# Side-chain changes in an antibody Fv modelled against a Fodinibius HPt domain

The binder covered a largely helical surface of an HPt domain-containing protein from Fodinibius, where aromatic and aliphatic side chains lay among lysines and glutamates. All structures and effects on binding described here were computed, and none was measured.

Target sequence: MTDLSYLREIAMGDDSIVIEATEAFLENTPATIENIQKYYKDGEWQKLYKQAHKIKPNLKYMGMERAHELILDIEEQANTGKISDDLGDKISEFCSLNKQALKELSDKIEALKA

Starting Fv: VH: QVQLVQSGAEVKKPGASVKVSCKASGYTFTKSYIHWVRQAPGQGLEYMGWIDAGDGETNYAQKFQGRVTMTRDTSISTVYMEVRRLRSDDTAVYYCATQYIFLLVWGQGTLVTVSS VL: DIVMTQSPSSLSASVGDRVTITCRASQNIESDLHWYQHEPGKAPKLLIYAASKLAGGVTSRFSGSGSGTDFTLTISTLQPEDFATYYCLQSDEDPFTFGGGTKVDIK

Computed backbone of the complex, before any changes:
């Protein structure tokens, strides 16, 4: 559910760029997920928008297609303030996908460092 | 092997439009964002905006909103940047660049000269 | 828009000198600050990304430091090839914005 091939393409053979980009994702994503859940619960739509907007490119870079589809919708709803009844479910799915990705990426980074 | 190749230099009159192309190769085009930066003679670098090559979403710096349009053609891995209603102060070298979290790979630049 | 104030706007230095260039952001941009070298007639070249990380293939004479609002690029031992204009770029918030540049001339 993650794919580092794009990062390898643009890193042009420099695994340190792939490792650093992936480590930054591993480091920042737990707090981002927590903030997205908090801002949704509190109705802080502009803060939710900012979190969604900032993580969005990284999901593409990590090959997380479904998580990217979800964040596009979360971002759009947060931007307009027109919140669907099922946004909470979409956020729950988004967080679950990211938790799985964190484990996968941690394993992949270990393999790259070996 | 990752490469951005831009179209050639252009000379335009005030009031005209210019469309600069940027062709990407060596990587998965639709996963990238393409950024545009220009530099007028004797001036610093000026950020213009970006386009998501995958879905066509754009973001323009305020100075260019309403005059600049960015589009892409995924079948040929190419982005276009159009500036309308050209003025003499739009004379500049225009660069496309792509990035993960920074502008790593740059095109060679396209000189656009606007003169009456 | 985030304003990046870069100083000095120009400087003259001798080969071998230690050169320091600063950027100040109008708001907290964490470490989303990057440094570029630009020579006329060439595309800009990435030197430092994420405030302090050296780009691949860039000489270790270049280093970056800072976080939040205050950032520094240092050239430890200036060489003739470092004769260029240097720019900071923030990527924390759209639109990205460049500093005004620092032109480094050799005495």
């Amino acid at each position: 559910m993650t794919d580092l091939s794009y990062l390898r393409e643009i890193a042009m053979g420099d695994d340190s760029i792939v490792i650093e980009a992936t480590e930054a994702f591993l480091e920042n994503t737990p707090a981002t997920i927590e903030n997205i859940q908090k801002y949704y619960k509190d109705g802080e739509w502009q803060k939710l928008y900012k979190q969604a907007h900032k993580i969005k490119p990284n999901l593409k870079y990590m090959g997380m297609e479904r998580a990217h589809e979800l964040i596009l919708d979360i971002e759009e709803q947060a931007n307009t303030g027109k919140i669907s009844d099922d946004l909470g479910d979409k956020i729950s799915e988004f967080c679950s996908l990211n938790k799985q990705a964190l484990k996968e990426l941690s394993d992949k980074i270990e393999a790259l460092k070996a | 092997q990752v490469q951005l190749v831009q179209s050639g230099a252009e000379v335009k009159k005030p009031g005209a439009s210019v469309k600069v192309s940027c062709k990407a190769s060596g990587y998965t085009f639709t996963k990238s964002y393409i950024h545009w930066v220009r530099q007028a003679p004797g001036q610093g670098l000026e950020y213009m905006g970006w386009i998501d090559a995958g879905d066509g979403e754009t973001n323009y710096a305020q100075k260019f909103q309403g005059r600049v349009t960015m589009t892409r053609d995924t079948s040929i891995s190419t982005v276009y940047m159009e500036v309308r209603r050209l003025r003499s102060d739009d004379t500049a070298v225009y660069y496309c660049a792509t990035q993960y979290i920074f502008l790593l790979v740059w095109g060679q630049g396209t000189l656009v000269t606007v003169s009456s | 828009d985030i304003v990046m104030t870069q100083s000095p706007s120009s400087l003259s230095a001798s080969v071998g000198d230690r050169v320091t260039i600063t950027c100040r952001a109008s708001q907290n941009i964490e470490s989303d600050l990057h440094w570029y070298q630009h020579e006329p007639g060439k595309a800009p070249k990435l030197l430092i990304y994420a405030a302090s990380k050296l780009a691949g293939g860039v000489t270790s004479r270049f280093s970056g430091s800072g976080s939040g609002t205050d950032f520094t690029l240092t050239i430890s031992t200036l060489q003739p090839e470092d004769f260029a204009t240097y720019y900071c770029l923030q990527s924390d918030e759209d639109p990205f914005t460049f500093g005004g540049g620092t032109k480094v001339d050799i005495k």

Residues are numbered sequentially along each chain. Initially, heavy-chain loops covered target Y6, E9, P57, K60 and Y61, while light-chain carboxylates faced target K50, H53 and K54. Each mutant was made from, and compared with, the current lead, beginning with this design.

## 1. Heavy-chain T28→Y / light-chain Y49→D

Heavy-chain T28→Y / light-chain Y49→D was predicted to weaken binding. Heavy-chain T28, in CDR-H1, had hydrogen-bonded to target E9, whereas the tyrosine lay against target Y6. The light-chain framework change replaced a hydrogen bond to target E20 with a nearby negative charge. Lost bonding and repulsion could both have contributed, and the starting design was retained.

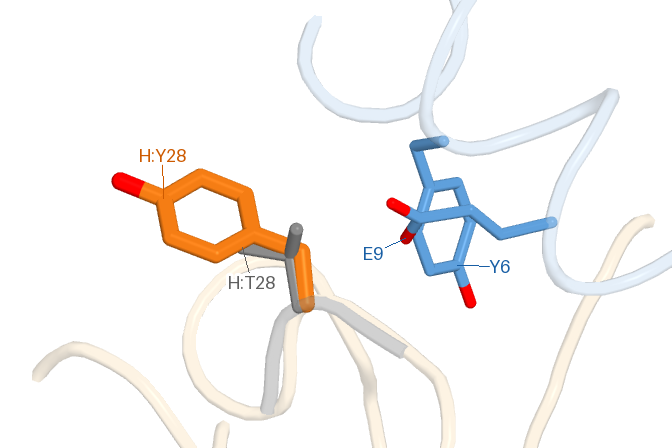
Heavy-chain T28→Y near target Y6 and E9, with the old side chain in gray, the new one in orange and target residues in blue. In every panel, a dashed line is a polar contact in that particular model; the discussion ignores those that don't recur across predictions.

## 2. Heavy-chain K31→R / S32→F

Predicted affinity was higher with heavy-chain K31→R / S32→F, both in CDR-H1. The lysine had simply rested on target Y6. Arginine kept that contact, hydrogen-bonded to target Y6 and the K60 backbone, and formed a salt bridge with target E65. Where serine had only grazed the surface, phenylalanine packed against target Y6, I10 and Y61. Either the polar network or the added hydrophobic burial could explain the gain. This mutant became the current lead.

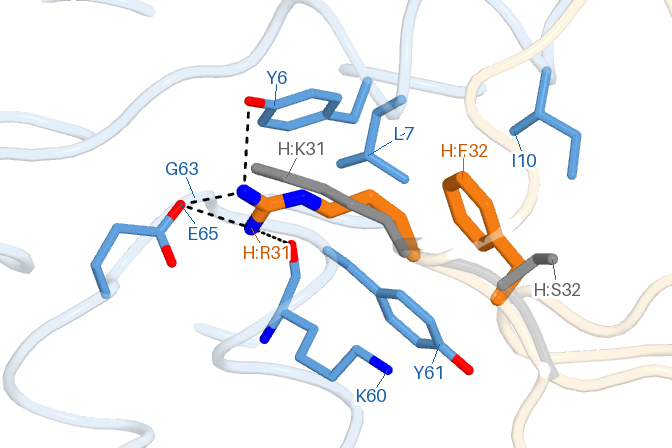
Heavy-chain K31→R / S32→F with target Y6, I10, K60, Y61 and E65.

## 3. Heavy-chain D52→Y / light-chain D92→K

Heavy-chain D52→Y / light-chain D92→K was computed to be highly unfavorable, and no reliable complex was obtained. In the current lead, these CDR-H2 and CDR-L3 aspartates formed salt bridges with target K60 and K54, respectively. Removing one charge and reversing the other probably spoiled the match to this basic surface.

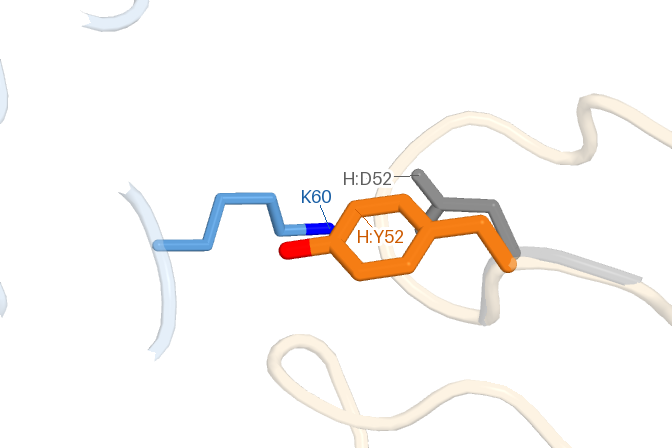
Heavy-chain D52→Y overlaid on the earlier pose, beside target K60.

## 4. Light-chain D94→M

Light-chain D94→M, in CDR-L3, was predicted to be deleterious. The aspartate had hydrogen-bonded to target H53, but methionine found no stable partner, and the salt bridge from light-chain D32 to target K54 also disappeared. New packing elsewhere, on target L7 and I17, apparently did not compensate.

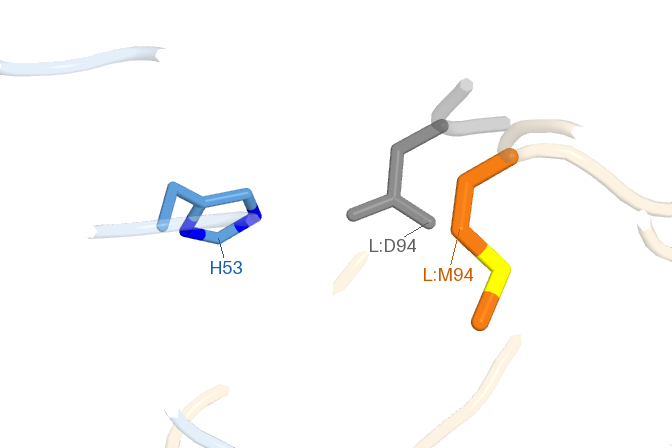
Light-chain D94→M beside target H53.

## 5. Heavy-chain W50→N / L104→F / light-chain E93→G

Heavy-chain W50→N / L104→F / light-chain E93→G was predicted to strengthen binding. Heavy-chain W50 gave up its packing on target H53, heavy-chain L104 its marginal contact with target I10, and light-chain E93 its salt bridge with target K50. None of the replacements touched the target consistently, although light-chain D94 now packed on target H53. The contacts did not explain the gain. All three changes were carried forward.

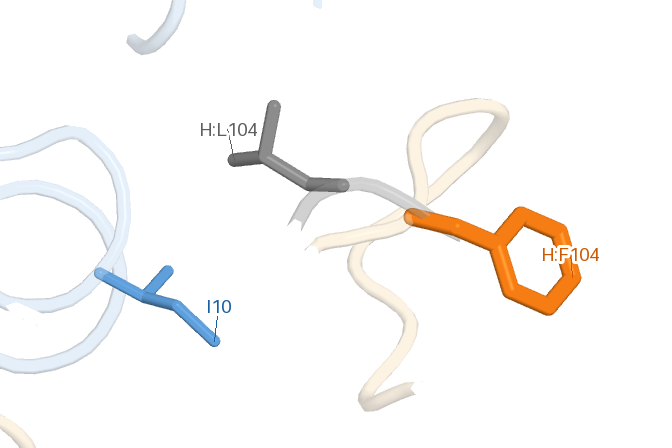
Heavy-chain L104→F near target I10.

## 6. Heavy-chain Y27→I / D52→Q / I101→R

With heavy-chain Y27→I / D52→Q / I101→R, predicted affinity was much lower. Isoleucine at CDR-H1 position 27 kept the tyrosine's contact with target E9 but lost target I10. Glutamine still touched target K60 but could not form a salt bridge. In CDR-H3, arginine abandoned the packing on target A21 and only brushed target K54 and N58. The binder also shifted, so the responsibility could not be apportioned.

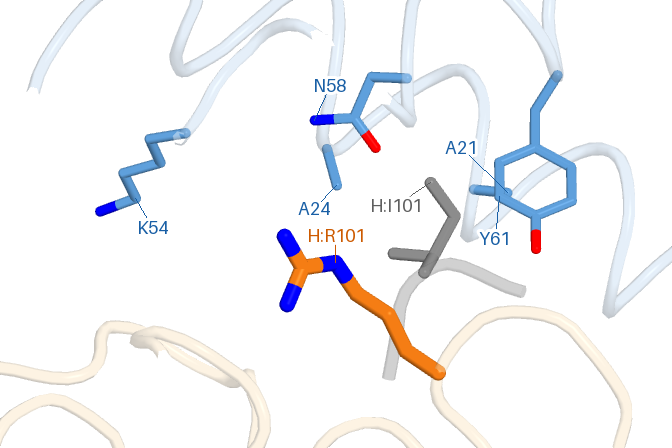
Heavy-chain I101→R with target A21, A24, K54 and N58.

## 7. Heavy-chain R31→E

Heavy-chain R31→E was predicted to be severely deleterious, leaving the binding mode uncertain. Glutamate cannot donate the hydrogen bonds that arginine made, and would bring a like charge toward target E65, the former salt-bridge partner.

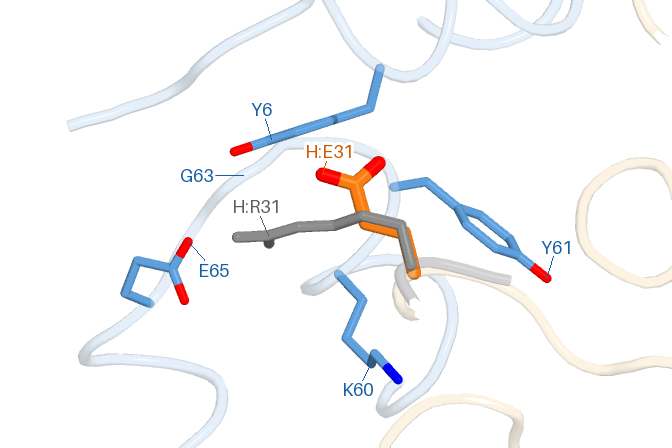
Heavy-chain R31→E superimposed on the earlier pose, with target Y6, K60 and E65.

## 8. Heavy-chain Y27→W

Heavy-chain Y27→W was predicted to weaken binding greatly. Tryptophan stayed on target E9 but no longer packed on target I10, and heavy-chain R31 lost its hydrogen bond to the target K60 backbone. Aromaticity alone seemed insufficient, perhaps because the larger ring disturbed the seating of CDR-H1.

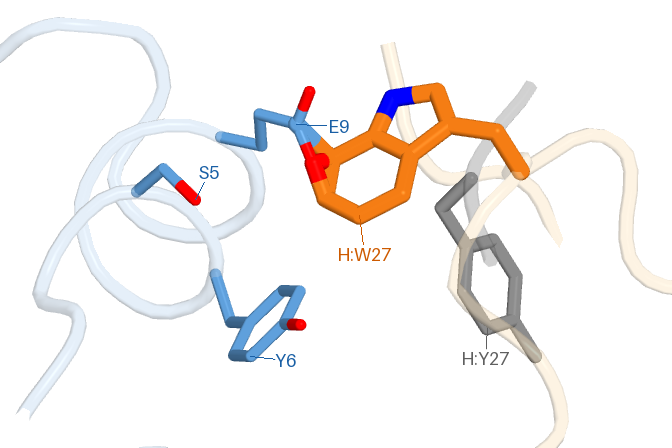
Heavy-chain Y27→W near target S5, Y6 and E9, with the old binder laid onto the new pose.

## 9. Heavy-chain Y27→M / light-chain D92→E / D94→E

Heavy-chain Y27→M / light-chain D92→E / D94→E was computed to be very unfavorable, and the binder could not be placed with confidence. Methionine removed the ring that had rested on target E9 and I10. The glutamates preserved charge but lengthened the side chains that had engaged target K54 and H53. A poorer fit in either chain could have been responsible.

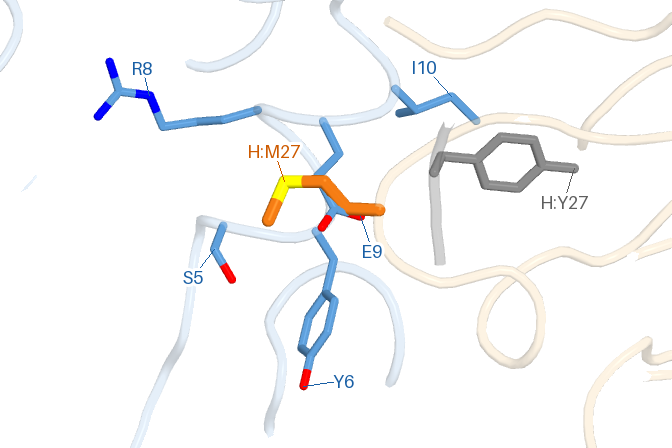
Heavy-chain Y27→M overlaid on the earlier pose, near target Y6, E9 and I10.

## 10. Heavy-chain F32→Y / D52→R / light-chain K53→H

Predicted affinity was far lower for heavy-chain F32→Y / D52→R / light-chain K53→H, which yielded no dependable model. Tyrosine added a hydroxyl to the ring packed among target Y6, I10 and Y61. Arginine reversed the charge facing target K60, and a mostly neutral histidine replaced the CDR-L2 lysine paired with target E27. Each was a plausible liability, but none was tested alone.

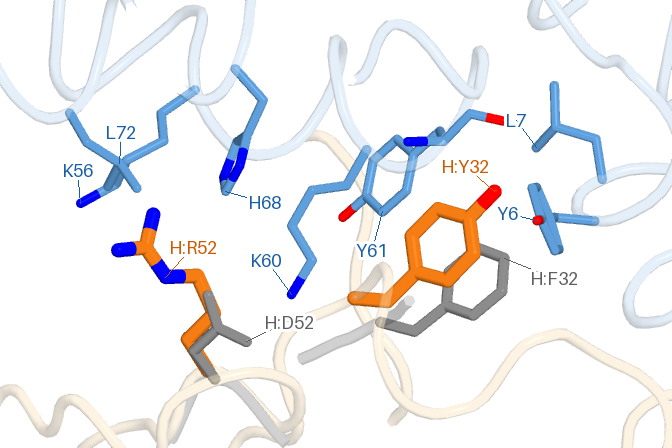
Heavy-chain F32→Y / D52→R laid onto the earlier pose, with target Y6, L7, K56, K60 and Y61.

## 11. Light-chain A55→K

Light-chain A55→K was predicted to be beneficial. This CDR-L2 alanine had made no lasting contact, whereas the long, positively charged lysine reached target E20 and formed a salt bridge. That pairing probably accounted for the gain, and the change joined the current lead.

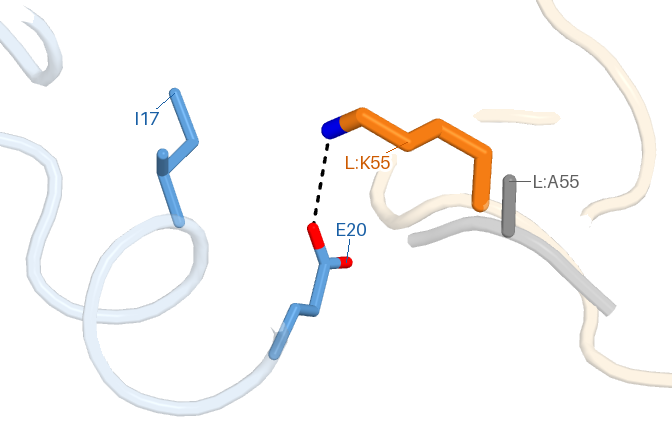
Light-chain A55→K with target I17 and E20.

## 12. Heavy-chain F32→S / I101→K

Heavy-chain F32→S / I101→K lowered predicted affinity. Of the phenylalanine's partners, target Y6, L7, I10 and Y61, serine kept only Y6. Lysine left the small nonpolar patch of target A21 and A24 that isoleucine had covered. The binder moved, and heavy-chain R31 traded its salt bridge with target E65 for one with target D3. Lost hydrophobic packing at either position may have been the cause.

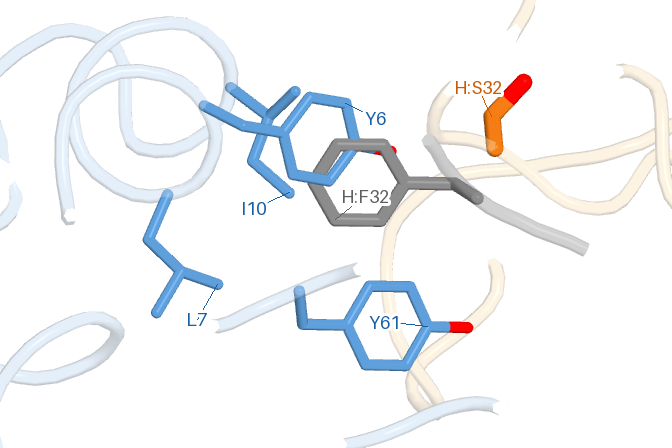
Heavy-chain F32→S with target Y6, L7, I10 and Y61.

## 13. Heavy-chain Y27→V

Heavy-chain Y27→V was predicted to be strongly deleterious. Valine touched target E9 but not I10. Heavy-chain T28 also lost its hydrogen bonds to target E9, and heavy-chain V2 its packing on target M12, suggesting that the tyrosine helped position its neighbors.

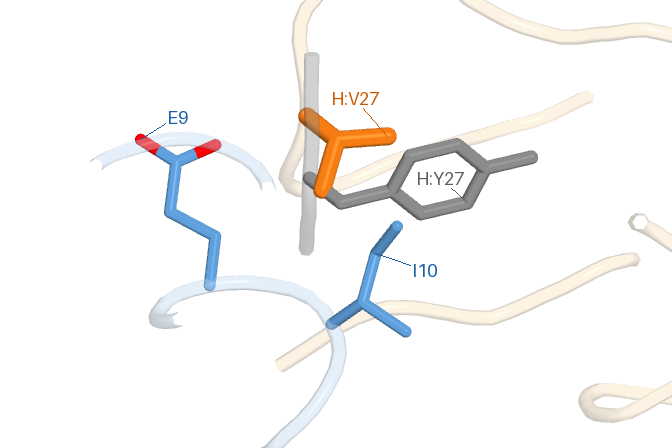
Heavy-chain Y27→V beside target E9 and I10.

## 14. Heavy-chain R31→N

For heavy-chain R31→N, predicted affinity fell sharply and no convincing pose emerged. Asparagine is polar, but short and uncharged, and probably could not link target Y6, K60 and E65 as arginine had. Since it introduced no like charge, repulsion was apparently not required for a large loss here.

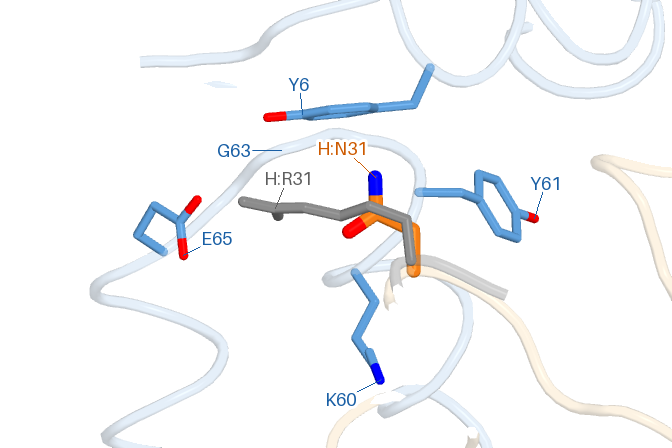
Heavy-chain R31→N placed on the earlier pose, with target Y6, K60 and E65.

## 15. Heavy-chain F32→L

Heavy-chain F32→L was computed to be markedly unfavorable. Leucine lost the packing on target Y6, L7, I10 and Y61 and only skimmed target K60. The salt bridge from light-chain K55 to target E20 also vanished. The site seemed to need the broad, flat ring as well as hydrophobicity.

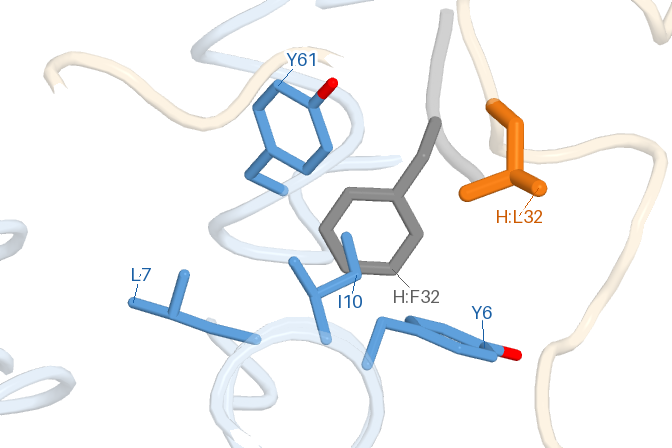
Heavy-chain F32→L with target Y6, L7, I10 and Y61.

## 16. Heavy-chain F102→V

Heavy-chain F102→V, in CDR-H3, was computed to be favorable. The phenylalanine had only glancing contact with target E20, and valine had no persistent contact at all. Heavy-chain Y100 left target L7, A21 and Y61, and in the resulting model packed on target I17 and hydrogen-bonded to E20. The smaller residue may have let the loop resettle, although the contacts gave no clear reason for the gain. The change was kept.

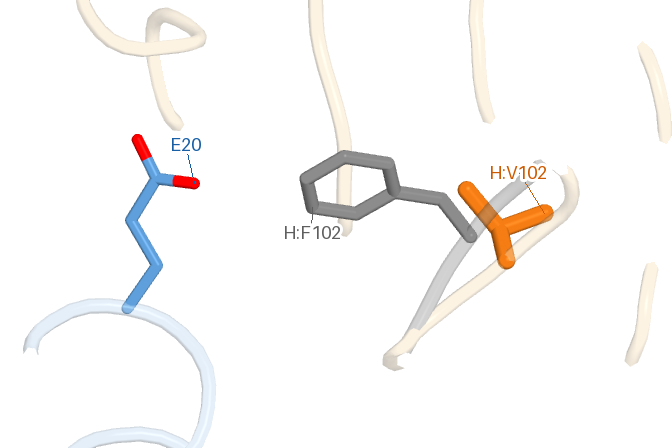
Heavy-chain F102→V near target E20.

## 17. Heavy-chain Y33→F

Heavy-chain Y33→F was predicted to be neutral. Both rings packed on target P57 and K60 at this CDR-H1 position, so the hydroxyl appeared dispensable. Heavy-chain F32 lost its contact with target L7 at no evident cost. The current lead retained tyrosine.

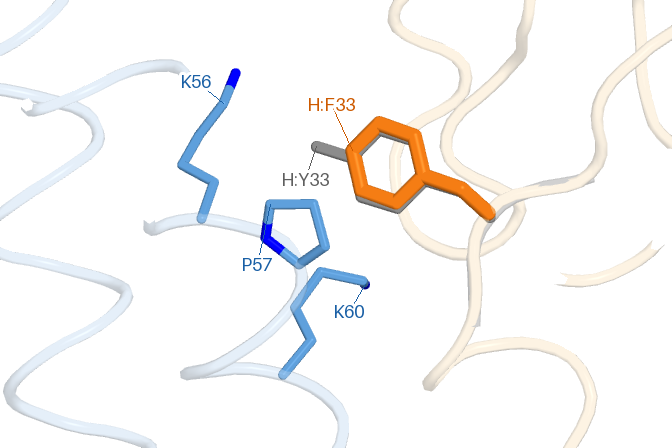
Heavy-chain Y33→F with target K56, P57 and K60.

## Final design and preferences of the target

Mutant 16 was the best design overall, with a confidently modelled interface and much higher predicted affinity than the starting Fv. It carried heavy-chain K31→R / S32→F / W50→N / F102→V / L104→F and light-chain A55→K / E93→G.

Final Fv: VH: QVQLVQSGAEVKKPGASVKVSCKASGYTFTRFYIHWVRQAPGQGLEYMGNIDAGDGETNYAQKFQGRVTMTRDTSISTVYMEVRRLRSDDTAVYYCATQYIVLFVWGQGTLVTVSS VL: DIVMTQSPSSLSASVGDRVTITCRASQNIESDLHWYQHEPGKAPKLLIYAASKLKGGVTSRFSGSGSGTDFTLTISTLQPEDFATYYCLQSDGDPFTFGGGTKVDIK

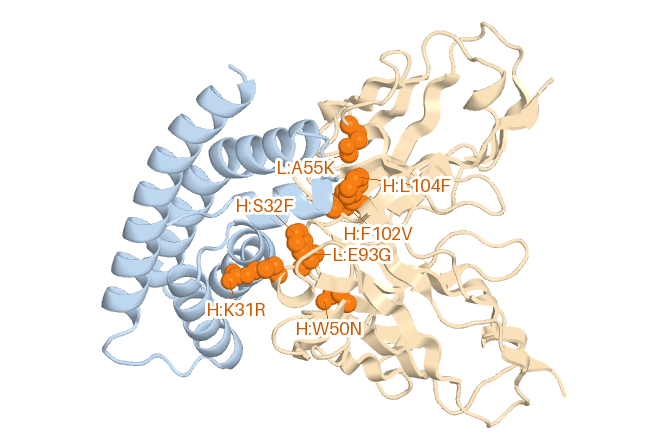
The final complex, with the target in pale blue, the binder in pale orange and side chains that differ from the start as orange spheres.

The predictions favored an interface built around CDR-H1. At heavy-chain position 32 they preferred phenylalanine, packed among target Y6, L7, I10 and Y61. At position 31 they preferred arginine, long enough to reach target Y6, K60 and E65, and at position 27 tyrosine, lying across target E9 and I10. Either tyrosine or phenylalanine served at heavy-chain position 33.

Around this core, the predictions favored complementary polar groups, particularly light-chain K55 opposite target E20 and light-chain D94 opposite target H53. They also supported keeping heavy-chain T28 on target E9, heavy-chain D52 on target K60, heavy-chain I101 on target A21 and A24, and light-chain K53 and D92 on target E27 and K54, although these were only changed in combination. A smaller side chain was preferred at heavy-chain position 102, for unclear reasons.

The changes to avoid, on these predictions, were swapping the rings at heavy-chain positions 27 and 32 for aliphatic groups, enlarging the ring at 27, and putting a short or acidic residue at 31. Placing like charges near target E20, K54 or K60 was probably also unfavorable.